Client: The target is a CBS domain-containing protein from Aeribacillus, possibly just one domain of it. Its sequence is: MKKVKEIMSTNCIFCTPLENVFEAAVKMKESNADAVLIVENDQLAGIITDRDLVTKGIAEKRPGSTKITDVMNGDVVTITPDASAEDAAEMLAAHHIHHLPVVEDGKVVGIITERCFT

The starting design is a 93-residue minibinder: MSLSALFELAIKEGKIIKQPVPRGLIIKVYYLKDIEEFVVILQDEENDPKAELTINLSGNVLKAYYNIDGELREISPKQGEKVKKMVENLANQ

Predicted structure:
Amino acid sequence: MKKVKEIMSTNCIFCTPLENVFEAAVKMKESNADAVLIVENDQLAGIITDRDLVTKGIAEKRPGSTKITDVMNGDVVTITPDASAEDAAEMLAAHHIHHLPVVEDGKVVGIITERCFT
Amino acid sequence: MSLSALFELAIKEGKIIKQPVPRGLIIKVYYLKDIEEFVVILQDEENDPKAELTINLSGNVLKAYYNIDGELREISPKQGEKVKKMVENLANQ
């Protein structure tokens, strides 16, 4: 049985609420990442994915200077690194999400996607 | 630092260049290498956007947004040239 920490990605890219969607997109491009985690005062405040930039940004004709907090998902479901990989897969399915941040002691340590299970 | 100097730095560094300017504003500049255009964003300290410009290497505004009643709205490139001058003045202070 594999644990989340054994399969998670550690390529975690961060923004603060004081950045915009253009800055998030640039970070995704430069880091080859498909999600950015929003952190404020060392706390996970939200997540924005490349899909969010398409559906909530471009499709809404929002300029790149749009506040990241206007596009991000603030109701972030997380998992711990010691949880089972099966639990992570169930959470992705149950919550209809593709990106699950991994948090330990209030700190982001990784991220789970469907890619992690192949 | 002048806007033209910010453009040079954005090309050289290949990343978003940020410059605080008076009245609690921040200028952000990024160079889109593949299409040879600059994105210029003027915002306040709370990340509320005031203006966004796309500018070519010749310095001409190709696209512009300006905050009208709390929303960024697209304005003509000609009106965008006036906004660019405002940004230039802020950068030089």

Where does it sit?

Consultant: On a target helix bearing F22, E23, V26, K29 and E30, and on target loops around L18 to N20 and P63 to K67. Every structure and outcome here comes from computation, not from measurement.

Client: The first trial pairs K28Y with D48W. Binder K28, on strand 2, lies against target E23 and forms a salt bridge with it, while the binder's loop residue D48 bridges to target K67. Is predicted binding up, down or flat?

Consultant: Down, with no reliable placement on the target. Losing both charge pairs is a plausible cause.

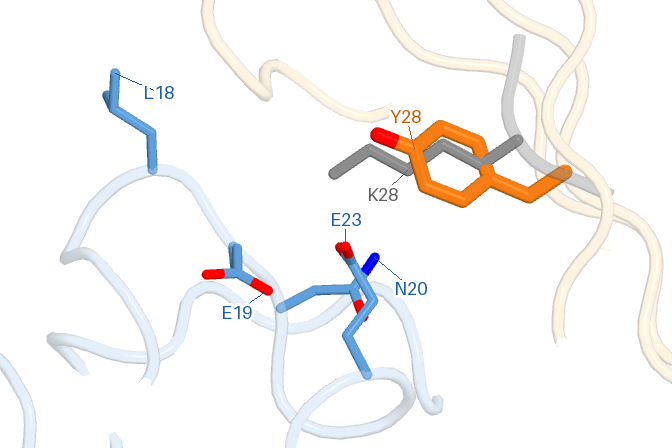
K28Y is shown near target L18, E19, N20 and E23, with the old side chain gray, the new one orange and target residues blue. These views use one predicted model apiece and draw its polar contacts as dashes; the description keeps to bonds found in a majority of the models.

Client: Next come N47Y and E52F. The binder's loop residue N47 touches target L18 and E19 and hydrogen-bonds to the target backbone from P17 to E19. Binder E52, on strand 4, rests on target S65, hydrogen-bonding to its side chain and to the backbone of target G64 and S65. Is this a predicted improvement or a regression?

Consultant: A regression, and the docking is uncertain. Phenylalanine cannot make glutamate's hydrogen bonds, though either mutation could be responsible.

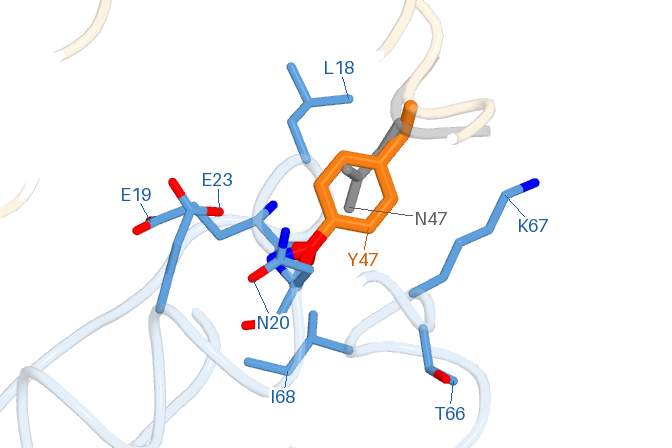
N47Y is shown with target L18, E19, N20 and K67.

Client: Binder I16, in a loop, contacts target F22, E23 and V26. What happens to affinity with I16N plus N47H, at the position bonded to the target backbone?

Consultant: Predicted affinity falls, and no clear binding mode emerges. A polar asparagine may suit that largely hydrophobic patch poorly, but its effect isn't isolated.

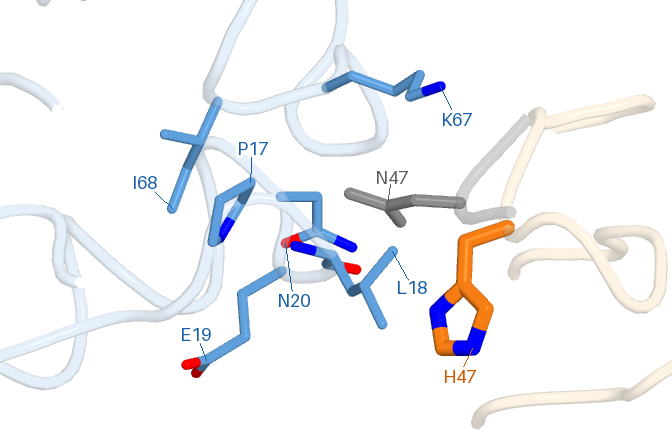
N47H appears beside target P17, L18, E19 and N20.

Client: Is K28Y alone, replacing the lysine paired with target E23, bad news for binding?

Consultant: Yes, the prediction is worse, again without a dependable pose. Tyrosine is harmful even with binder D48 intact, probably because it offers the glutamate no positive charge.

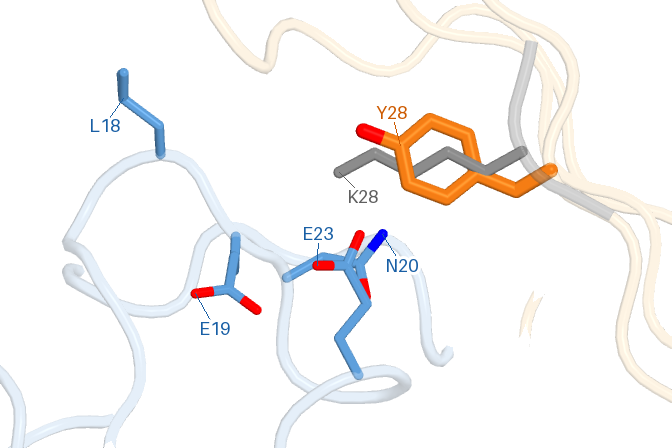
K28Y is shown with target L18, E19, N20 and E23.

Client: Binder Y30, on strand 2, lies against target F22 and V26 and hydrogen-bonds to target K29. With Y30Q, plus E52Q facing target G64 and S65, is binding up, down or flat?

Consultant: Down in the prediction, with the complex poorly defined. One mutation removes an aromatic surface and the other swaps a hydrogen-bond acceptor for a donor, so either might matter.

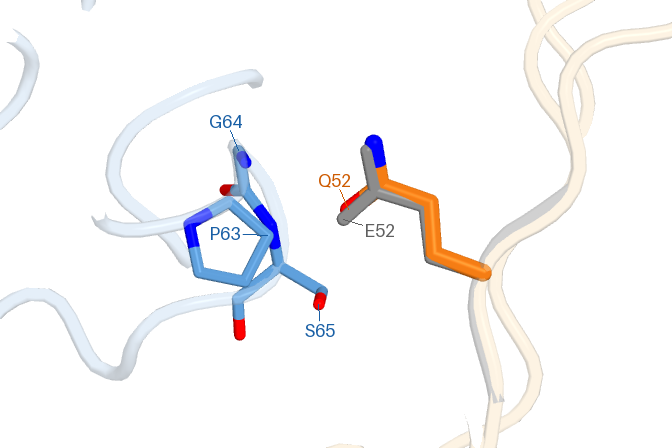
E52Q is laid onto the earlier design's pose near target P63, G64 and S65.

Client: Binder K18, on strand 1, forms salt bridges with target E19 and E23, while binder L32, on strand 2, has no consistent contact. Is K18Q with L32R an improvement or a regression?

Consultant: A predicted regression, with no settled placement. Glutamine gives up the attraction to both acids, a likely cost, although the arginine may contribute.

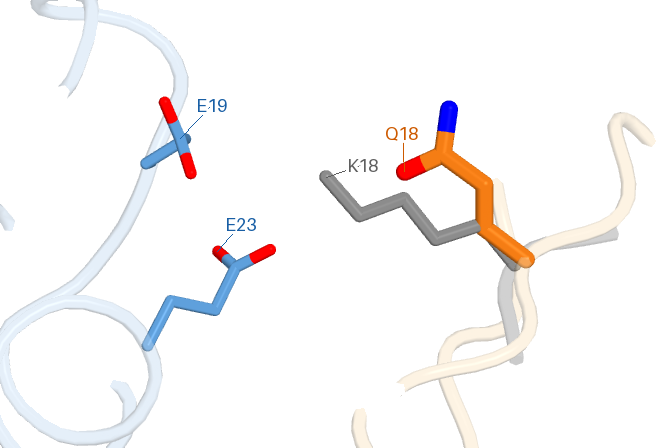
K18Q is shown opposite target E19 and E23.

Client: What happens to affinity with just L32H, at that position without a steady partner?

Consultant: Computed affinity falls and the pose is unreliable. The starting contacts don't explain this. The starting design remains the current lead.

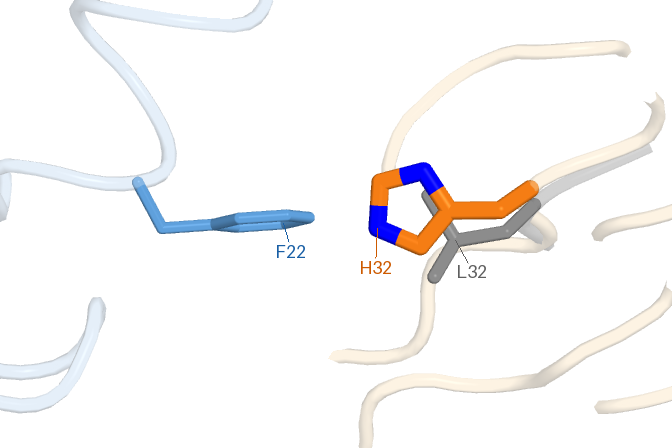
L32H appears near target F22.

Client: N47G removes the side chain that bonds to the target backbone from P17 to E19. Is that bad news for binding?

Consultant: No, it's very good news: predicted binding is far better, and this becomes the current lead. The glycine only grazes target L18 and K67, but contacts appear elsewhere. Binder Q43 hydrogen-bonds to the backbone of target L18, binder E46 makes a backbone hydrogen bond to target K67, and binder L72 reaches target S65. Glycine's small size and backbone freedom may let the loop settle more favorably.

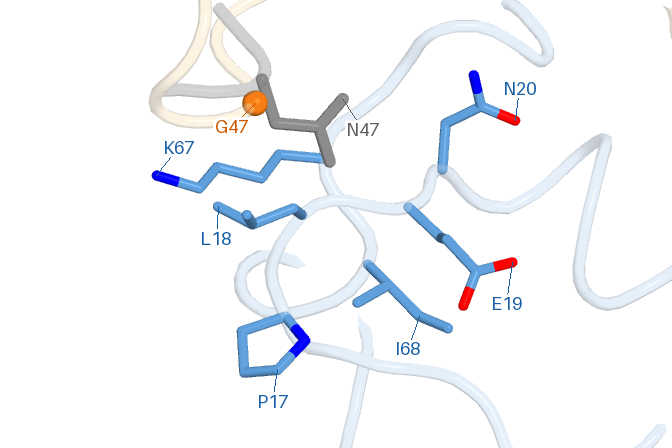
N47G is shown with target P17, L18, E19 and K67.

Client: On that background, Y30F removes the hydroxyl bonded to target K29 from the ring touching target F22 and V26. Improvement or regression?

Consultant: A regression in modelled binding. The ring keeps only target F22. Binder L32 gains that contact too, but binder I41 loses it and binder I16 loses target V26. The rearranged packing may be the cost.

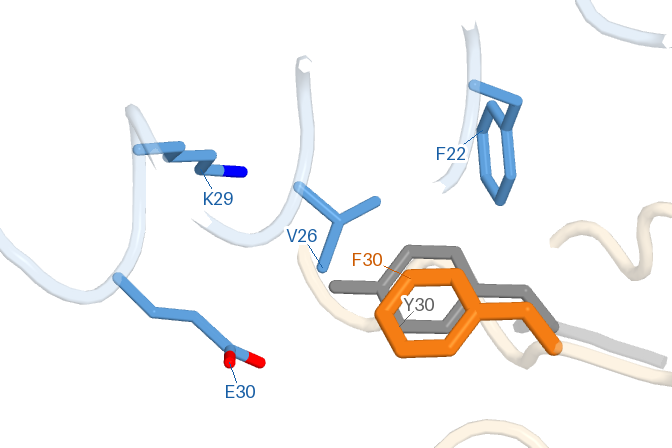
Y30F is shown with target F22, V26, K29 and E30.

Client: Binder V39, on strand 3, touches target F22. What happens to affinity when V39L comes with E52S, at the glutamate holding target G64 and S65?

Consultant: Predicted affinity falls sharply, leaving no trustworthy pose. Leucine may crowd the ring, or serine may be too short to reach the loop. This trial can't separate them.

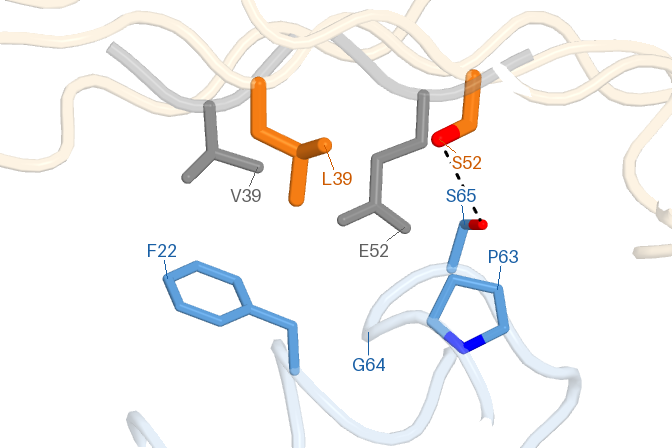
E52S and V39L are shown with target F22, P63, G64 and S65.

Client: And after E52T alone, at that same contact with target G64 and S65: up, down or flat?

Consultant: Far down, as computed, with uncertain docking. A short, neutral threonine probably cannot replace a carboxylate that accepts hydrogen bonds from both backbone and side chain.

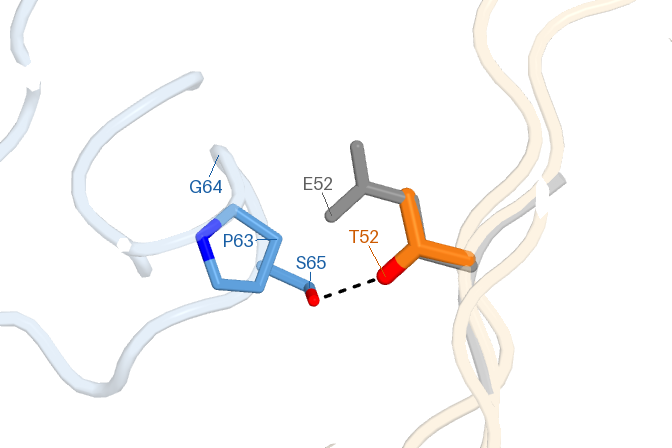
E52T appears beside target P63, G64 and S65.

Client: K28D changes the lysine bridging to target E23, and Y65W changes a strand 5 residue resting on target P63. Is the pair bad news?

Consultant: Yes, predicted binding is worse. Binder D28 hydrogen-bonds to target N20 but puts a negative charge near target E23, while binder W65 still meets target P63. Hydrogen bonds also form from binder Y30 to target E30 and binder Q43 to target N20. Repulsion plausibly outweighs these, though the tryptophan's share is unknown.

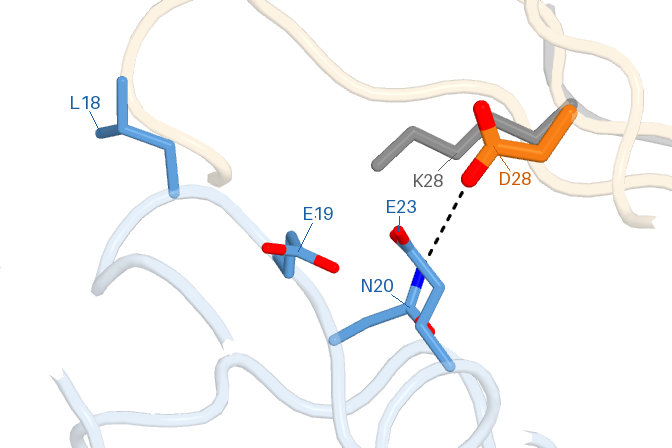
K28D is shown with target L18, E19, N20 and E23.

Client: E52Y puts a ring where the glutamate bonds to target G64 and S65. Is it an improvement or a regression over the current lead?

Consultant: A large predicted regression, with no convincing arrangement. Tyrosine is bulky, and its hydroxyl is probably a poor substitute for the carboxylate.

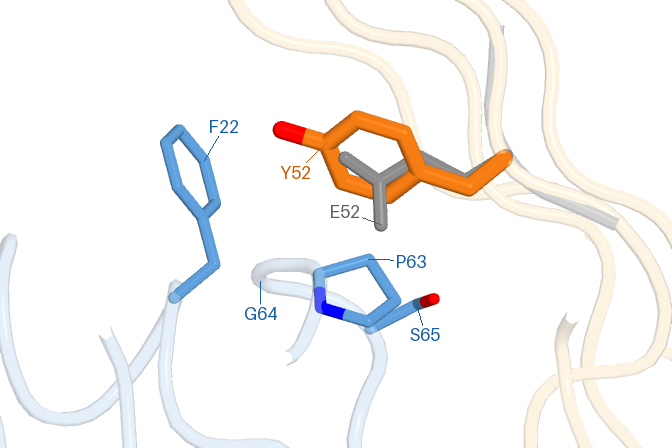
E52Y is overlaid on the earlier design's pose with target F22, P63, G64 and S65.

Client: What happens to affinity with E52R, facing that same target loop?

Consultant: Expected affinity falls steeply, and the binder's position is unclear. Arginine donates hydrogen bonds where the loop seems to need an acceptor.

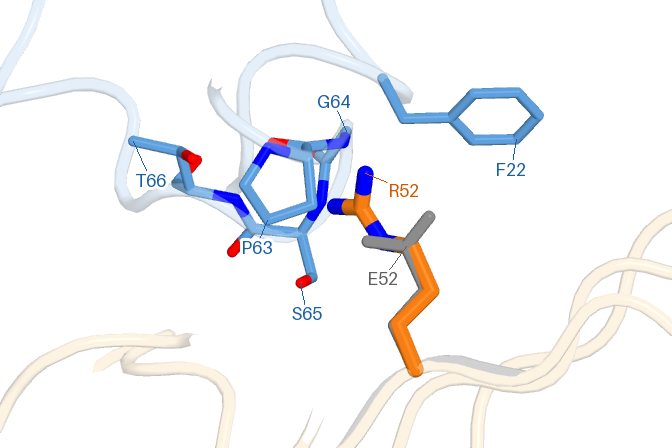
E52R is laid onto the earlier design's pose near target P63, G64, S65 and T66.

Client: Y30K replaces the tyrosine contacting target F22, V26 and K29. Up, down or flat?

Consultant: Up in the prediction, so Y30K joins N47G in the current lead. The lysine lies against target F22, presumably through its hydrocarbon stem. Binder L32 also meets that ring, while binder I16 loses target V26. Y30F shows these shifts too, so they don't explain the gain. A positive charge near target E30 may help.

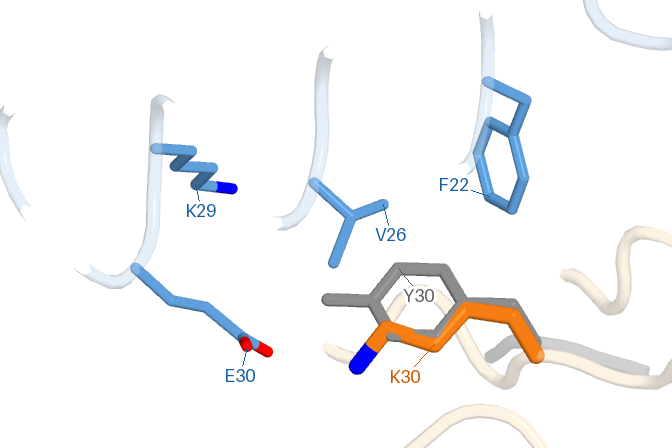
Y30K is shown with target F22, V26, K29 and E30.

Client: Is K30I, replacing that lysine against target F22, bad news for binding?

Consultant: Yes, modelled binding is far worse. Isoleucine still touches target F22, but binder I16 loses that contact and binder L72 loses target S65. The branched shape or the missing charge may shift how the binder sits.

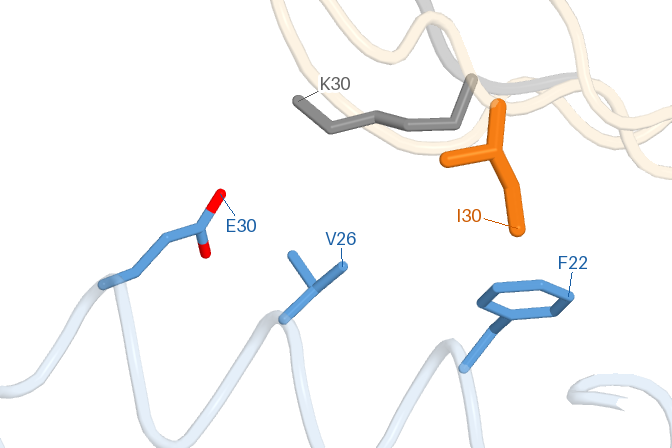
K30I appears with target F22, V26 and E30.

Client: In the current lead, binder K18 pairs with target E23. Is K18E an improvement or a regression?

Consultant: A predicted regression. The new glutamate sits close to target E23, likely turning attraction into repulsion.

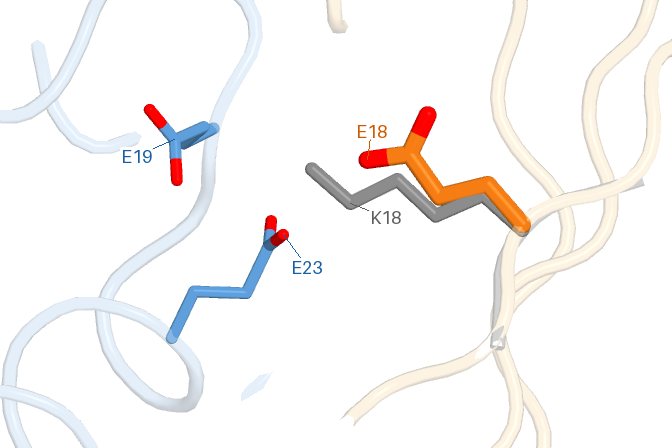
K18E is shown opposite target E19 and E23.

Client: The binder's loop residue E46 has a backbone hydrogen bond to target K67, and binder L72, on strand 6, touches target P63 and S65. What happens to affinity with E46K and L72M?

Consultant: Predicted affinity rises, and both mutations are kept. Binder K46 retains the backbone bond, binder M72 only brushes target P63 and S65, and binder I16 loses target F22. These contacts don't account for the gain, and neither mutation can be credited alone.

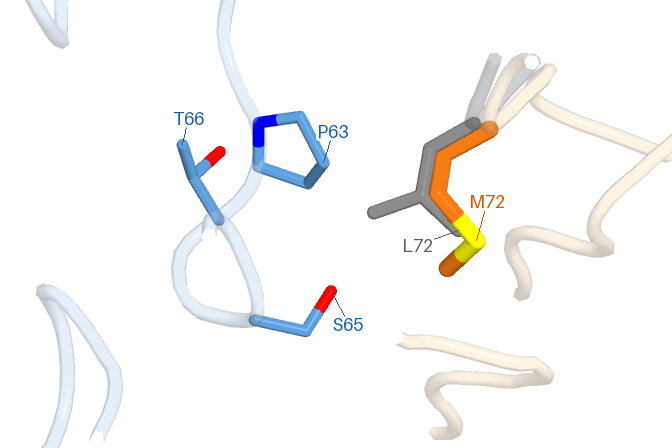
L72M is shown with target P63, S65 and T66.

Client: Which design ranks best overall?

Consultant: The one carrying Y30K, E46K, N47G and L72M, with a confidently modelled interface and far better predicted binding than the start: MSLSALFELAIKEGKIIKQPVPRGLIIKVKYLKDIEEFVVILQDEKGDPKAELTINLSGNVLKAYYNIDGEMREISPKQGEKVKKMVENLANQ

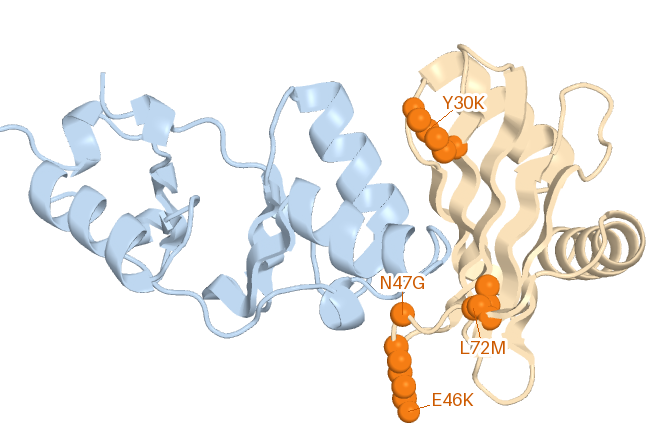
The whole final complex has the target in pale blue and the binder in pale orange, with side chains that differ from the start as orange spheres.

Client: What does this target want from a binder?

Consultant: The predictions favor glutamate at binder position 52, accepting hydrogen bonds from target G64 and S65, and lysines at 18 and 28 facing the acidic patch of target E19 and E23. Around target F22, they favor the aliphatic side chains of binder L32, V39 and I41, together with binder K30, which also bridges to target E30 in the final design.

They favor glycine at binder position 47, apparently letting binder Q43 reach the backbone of target L18. Binder D48 pairs with target K67, binder P49 rests on target S65 and binder Y65 on target P63, though no trial isolates their worth.

On the binder, the predictions argue against threonine, tyrosine or arginine at 52, removing or reversing the positive charge at 18 or 28, histidine at 32, and phenylalanine or isoleucine at 30.